Scientist: The target is elongation factor 1-beta from Thermoplasmata: MAEIYSVYELFPDGDSADVATIAAAVAKAVPAGVEVKKTEVREHVFGLKKVYAEFLLNADDEMIGSKLEDALSGIEGVGSIECVSSTNV

The starting binder is a nanobody, numbered sequentially along its chain: QVQLVESGGGLVQPGGSLRLSCVDSRSIISNYETNWYRQAPGKERELVAALLRNGVTGYADSVKGRFTISRDNAKNTVYLQMRDLKPEDTAVYYCNLESRSPYAPNPWGQGTQVTVSS

The two are predicted to dock like this:
Amino acid sequence: MAEIYSVYELFPDGDSADVATIAAAVAKAVPAGVEVKKTEVREHVFGLKKVYAEFLLNADDEMIGSKLEDALSGIEGVGSIECVSSTNV
Amino acid sequence: QVQLVESGGGLVQPGGSLRLSCVDSRSIISNYETNWYRQAPGKERELVAALLRNGVTGYADSVKGRFTISRDNAKNTVYLQMRDLKPEDTAVYYCNLESRSPYAPNPWGQGTQVTVSS
Repeated sequence: MAEIYSVYELFPDGDSADVATIAAAVAKAVPAGVEVKKTEVREHVFGLKKVYAEFLLNADDEMIGSKLEDALSGIEGVGSIECVSSTNV
Repeated sequence: QVQLVESGGGLVQPGGSLRLSCVDSRSIISNYETNWYRQAPGKERELVAALLRNGVTGYADSVKGRFTISRDNAKNTVYLQMRDLKPEDTAVYYCNLESRSPYAPNPWGQGTQVTVSS
């Protein structure tokens, strides 16, 4: 089994987003083959907030990374996402 | 490698205005959070303005209400409009991209000098 450990940051849409609600939605949004390891609201800069999340991905599905990104981007209130690391484990 | 070039600095009297420009030679500036920093003599570099990829902006308390960061994607340029300048704004100003890779940090450029003096 090939596994990837990925870290994402989710940035809220400036006008609409409750970061706590976004963080709570992460676990419901992930596709099959993705385990949420950590979800946390963090400070970014100047009082702006972001959601920091860690995932374990079953990379036997070659599309698992893109499926995760589509799911995270689809969470209501998310303005952008960034993959900040991705490591084979 | 990202190379950002700052320009638009100069000597200005207190209360004056300047607009700084930050141009990316590889035309990728809109794909990144772009931040303005400044460094006064003998002080540490400090973040003064941020423009996130999604267009959200943030400012240090010392410049809020006086500085405005914006982006013109057609020109691949980020601006820092500075109004009501004060002597304490005197510094070298730098723009820099938020790096996504821990192994390829973006180098700092030369910056552009802003001097506010009577």

Where do they meet?

Colleague: Mostly on the target's strands and adjoining loops. Binder L47, A50 and A60 gather around target F46, while L52 rests on target F11, H44 and L48. Binder E33 hydrogen-bonds to target H44, and R53 reaches target E82 and the I81 backbone. All structures and binding effects here are model predictions, untested by any assay.

Scientist: Could V56L with Y59L weaken the interaction with the target?

Colleague: Unlikely; it should stay similar. In CDR2, V56 lies against target G14 and L48, whereas the longer leucine keeps only G14. Position 59 grazes target F46 with either side chain. The starting design remains the incumbent, our best so far.

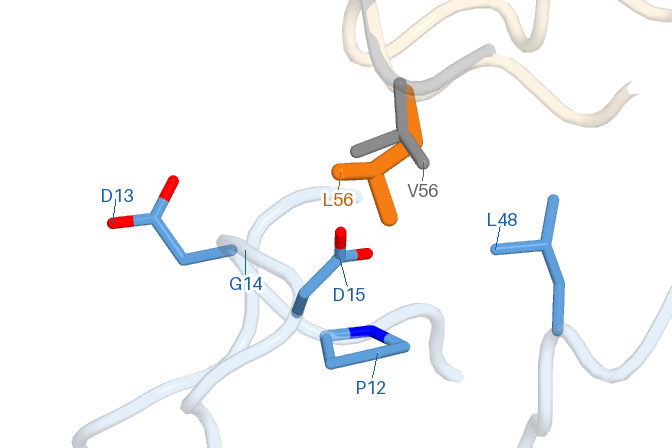
V56L near target G14 and L48, with the old side chain gray, the new one orange and target residues blue. Throughout, dashed lines are the polar contacts of just the one model drawn; the description keeps to bonds found in a majority of the models.

Scientist: What happens to affinity when N54S and Y59F are introduced?

Colleague: Predicted affinity rises. In CDR2, serine keeps N54's contact with target G79 but gives up its hydrogen bond to the P12 backbone. F59, like the tyrosine, only brushes target F46. These contacts don't explain the gain, but both mutations enter the incumbent.

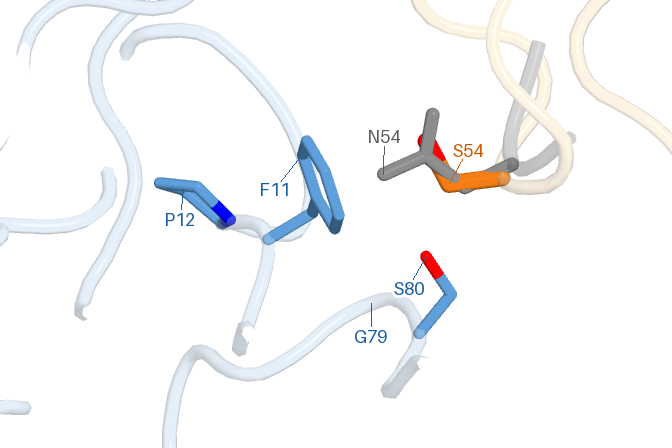
N54S beside target P12 and G79.

Scientist: Tell me whether the S54Y, R100L variant gains or loses affinity.

Colleague: It is predicted to lose a great deal, and has no reliable pose. In CDR3, R100 forms a salt bridge with target E9 and lies against E82; leucine offers those acids no polar partner. Tyrosine may also crowd target G79. We keep the incumbent.

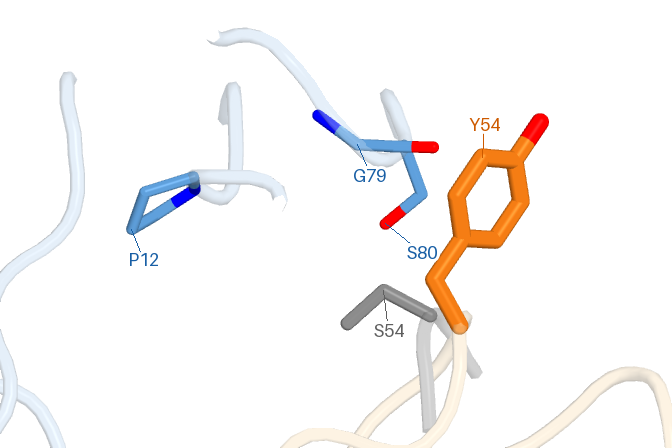
S54Y near target P12, G79 and S80.

Scientist: Characterise the binding outcome of L52M with R53Y.

Colleague: Severely impaired binding is predicted, with no trustworthy placement, so neither is kept. Methionine is more flexible than the leucine nestled among target F11, H44 and L48. Tyrosine cannot reproduce R53's salt bridge to target E82, and may lose its bond to the I81 backbone.

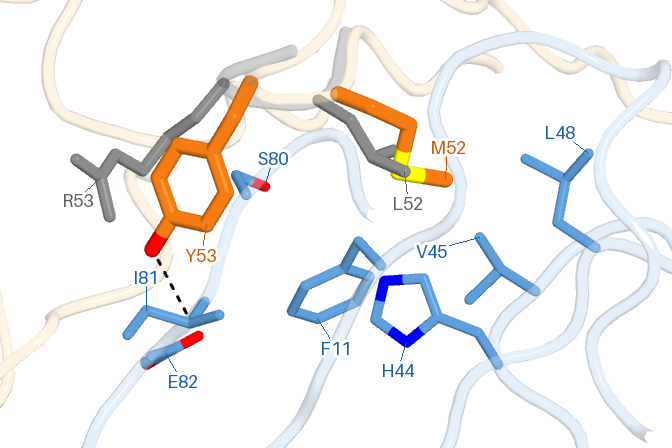
L52M and R53Y with target F11, H44, L48, I81 and E82.

Scientist: Could V56D with F59L weaken the interaction?

Colleague: Yes, it likely weakens it. Aspartate gains a hydrogen bond to the target's G14 backbone but abandons valine's packing on L48, while position 59 still just skims target F46. The new bond may not repay the lost hydrophobic contact and a charge near the target's acidic loop. The incumbent stands.

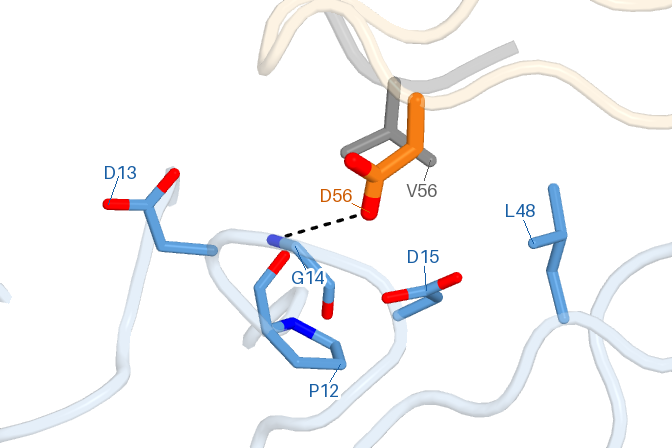
V56D near target D13, G14, D15 and L48.

Scientist: What happens to affinity with E33G, R53I and V56L?

Colleague: Predicted affinity falls steeply, and the pose becomes uncertain. Glycine removes the CDR1 side chain that bonds to target H44, and isoleucine cannot make R53's polar links to target I81 and E82. V56L was tolerated in an earlier pair, so I suspect those two more. All are dropped.

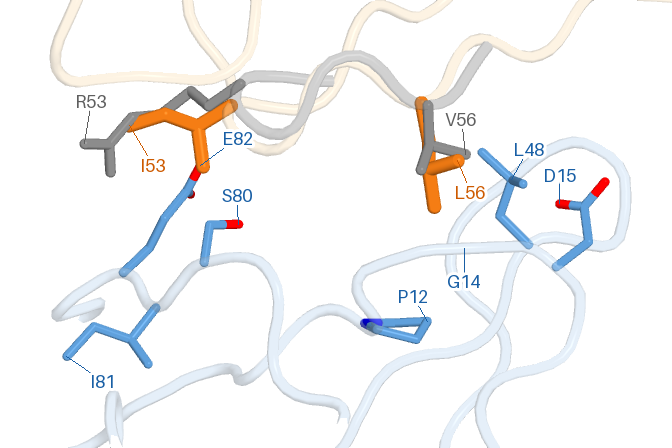
V56L and R53I with target G14, L48, I81 and E82.

Scientist: Does the R53D, V56Y variant gain or lose affinity?

Colleague: It should lose heavily, and the model cannot place it with confidence. Aspartate puts a negative charge where arginine paired with target E82, plausibly turning attraction into repulsion. Tyrosine also brings a large ring to valine's spot on target L48. The incumbent is unchanged.

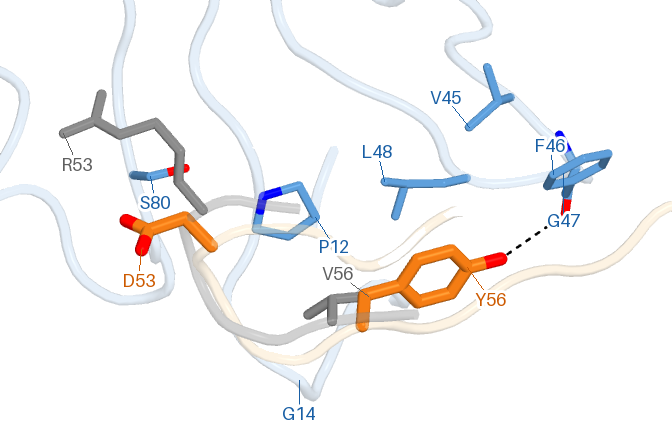
V56Y and R53D with target G14, F46, L48 and S80.

Scientist: Characterise the outcome of R53N, S54L and V56W.

Colleague: Greatly impaired binding, by prediction. L54 adds target S80 to its G79 contact, and W56 keeps target L48 while hydrogen-bonding to D15. But N53 merely grazes target S80, without arginine's links to I81 and E82, and binder L52 leaves target H44. The additions apparently cannot cover the losses, so we discard them.

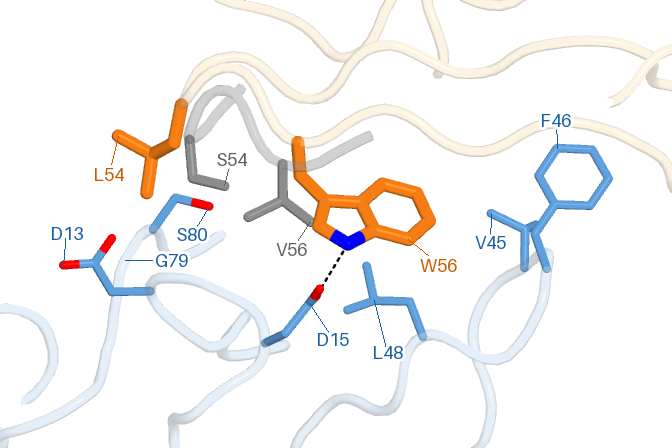
V56W and S54L with target D15, L48, G79 and S80.

Scientist: Could E33Y, A50M and L52Y together weaken the interaction?

Colleague: Yes, probably by a wide margin, and no dependable pose emerges. The incumbent has E33 on target H44, A50 on F46, and L52 on F11, H44 and L48. Enlarging all three may overfill that patch, so the originals stay.

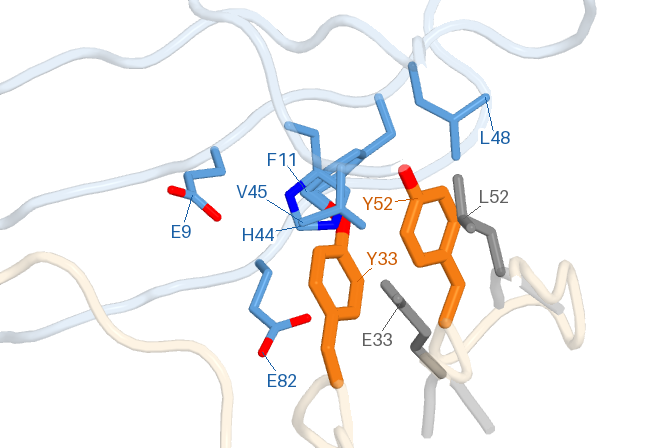
L52Y and E33Y around target F11, H44 and L48.

Scientist: What happens to affinity with E33T and S54L?

Colleague: It is expected to fall sharply, leaving the binder's position unresolved. Threonine is uncharged and perhaps too short for E33's hydrogen bond to target H44. Leucine adds bulk beside target G79, though it found room in an earlier variant. Neither carries forward.

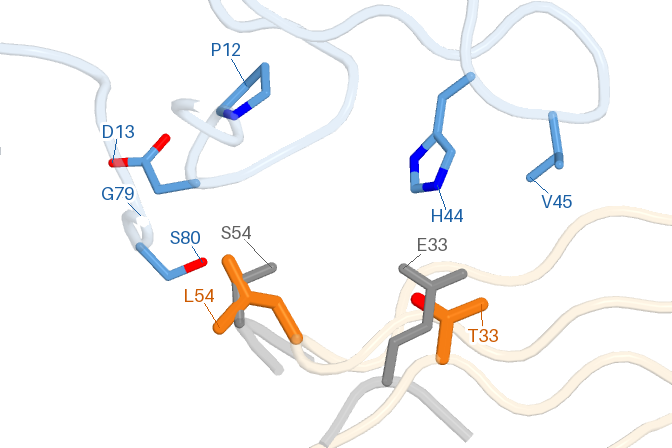
S54L and E33T with target H44, G79 and S80.

Scientist: Tell me whether S101N with P102E gains or loses affinity.

Colleague: It gains predicted affinity. Neither original CDR3 residue touches the target consistently. Now N101 lies against target V84 and binder R100 adds packing on target E9, although E102 has no stable contact. Removing proline may let the loop settle along the target strand. This pair joins the incumbent.

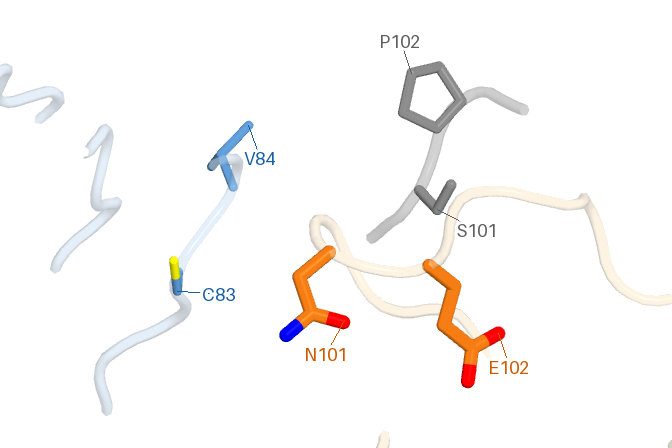
S101N and P102E near target C83 and V84, with the old binder laid onto the new pose.

Scientist: Characterise the outcome of L52S, S54Y and R100I.

Colleague: Binding is predicted to be badly impaired, with no credible pose. Serine strips away the hydrocarbon that L52 lays on target F11, H44 and L48. Tyrosine may crowd target G79, and isoleucine forfeits R100's salt bridge to target E9. The incumbent holds.

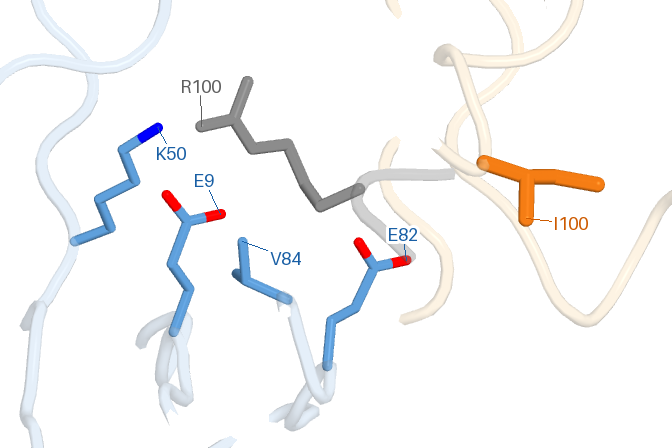
R100I among target E9, K50, E82 and V84, with the variant laid onto the earlier design's pose.

Scientist: Could A50G, L52I and F59D weaken the interaction?

Colleague: Yes, it likely weakens a lot, and the placement is doubtful. Glycine removes A50's methyl group from target F46, and aspartate puts a charge near that ring. Isoleucine branches closer to the backbone than leucine and may fit target H44 and L48 poorly. None is retained.

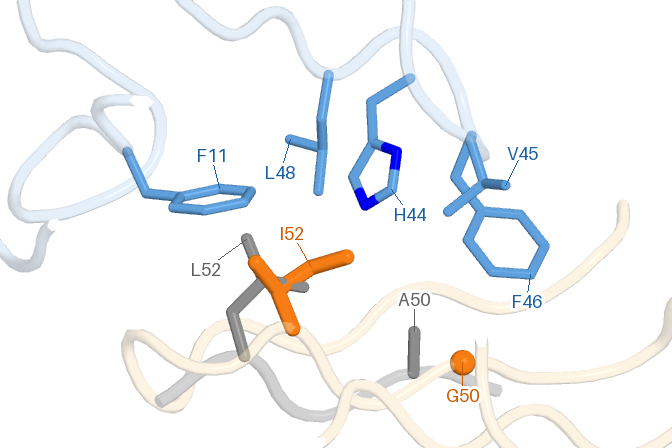
L52I and A50G with target F11, H44, F46 and L48.

Scientist: What happens to affinity with L52S and R53W?

Colleague: Computed affinity drops a long way, without a settled pose. Serine again gives up leucine's packing on target F11, H44 and L48. In this incumbent R53 bonds to the target's I81 backbone, which a bulky indole probably cannot reach in the same way. We keep L52 and R53.

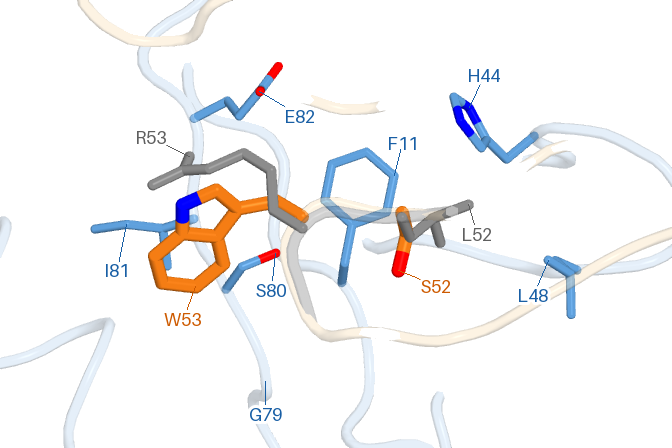
R53W and L52S near target F11, H44, L48 and I81, with the variant laid onto the earlier design's pose.

Scientist: Does the T57G, F59W variant gain or lose affinity?

Colleague: It loses substantially in the prediction, and is set aside. Before and after, these CDR2 positions only brush target L48 and F46 respectively, and binder R100 even gains contact with target H44. The contacts don't account for the drop.

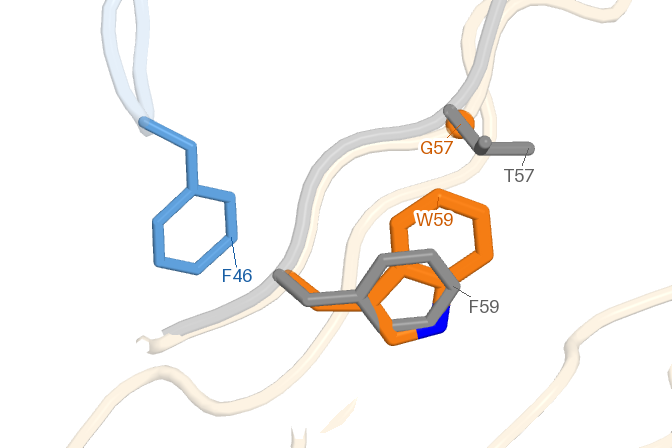
T57G and F59W near target F46.

Scientist: Characterise the outcome of T34S, S99N and R100S.

Colleague: Improved binding is predicted, making this the incumbent. R100 had a salt bridge to target E9 but also sat near the positive target K50. Serine hydrogen-bonds to both E9 and E82 and keeps the backbone bond to E82, perhaps satisfying the acids without that repulsion. Position 34 in CDR1 still has no stable contact, and 99 still skims target E82. Binder V56 gains target D13 while L52 loses F11. The credit belongs to the trio.

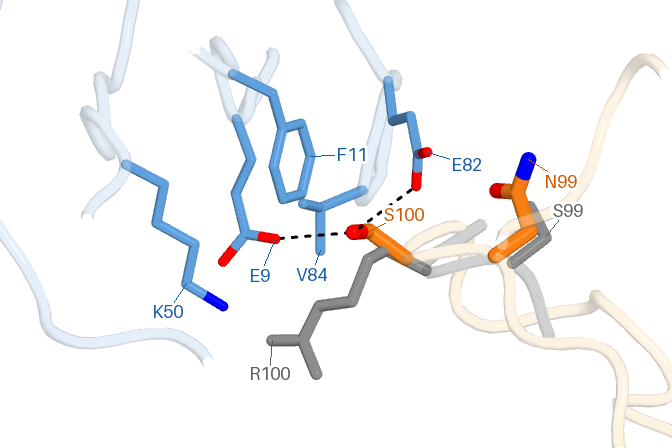
R100S and S99N with target E9, F11, K50 and E82.

Scientist: Could G58M with N101V weaken the interaction?

Colleague: Yes, it likely weakens it greatly. G58 hardly reaches target F46, whereas methionine presses on H44, F46 and L48. Valine trades N101's hydrogen bond to the target's C83 backbone for packing on V7. The pose shifts: binder A50 leaves F46, L52 swaps L48 for F11, and R53 bonds to E82 and C83 instead of I81. The new packing seems to displace a better arrangement, so the incumbent stays.

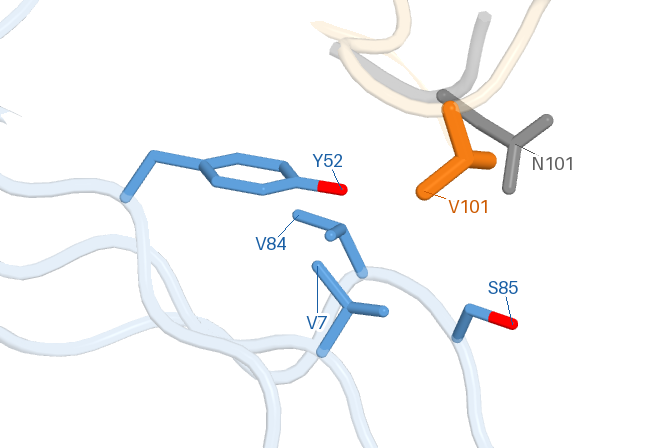
N101V near target V7, Y52, V84 and S85, with the old binder laid onto the new pose.

Scientist: Which design is best overall?

Colleague: The one carrying T34S, N54S, Y59F, S99N, R100S, S101N and P102E. It has a confidently modelled interface and far better predicted binding than the start: QVQLVESGGGLVQPGGSLRLSCVDSRSIISNYESNWYRQAPGKERELVAALLRSGVTGFADSVKGRFTISRDNAKNTVYLQMRDLKPEDTAVYYCNLENSNEYAPNPWGQGTQVTVSS

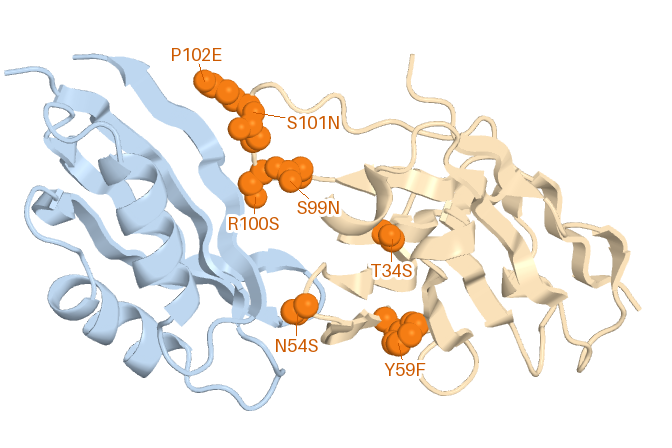
The whole final complex, with the target pale blue, the binder pale orange and side chains that differ from the start as orange spheres.

Scientist: So what does this target want from a binder?

Colleague: The predictions favor a snug hydrophobic patch with polar contacts alongside. Binder L47, A50 and A60 surround target F46, L52 covers H44 and L48, and V56 meets L48 and the D13–G14 loop. E33 hydrogen-bonds to target H44, and R53 holds the I81 backbone and E82. Every variant replacing E33, A50, L52 or R53 fares far worse, though always alongside other mutations.

They also favor a small serine at 54, by target G79, and a polar CDR3 running along the target strand. There S100 bonds to target E9 and E82, N101 to the C83 backbone, and E102 backbone to backbone with V84.

The things to avoid appear to be extra bulk at 50, 54 and 58, large rings at 52 or 56, acids at 53 or 56, and hydrophobic side chains at 100 or 101. Since no step changes just one residue, these are inferences about combinations.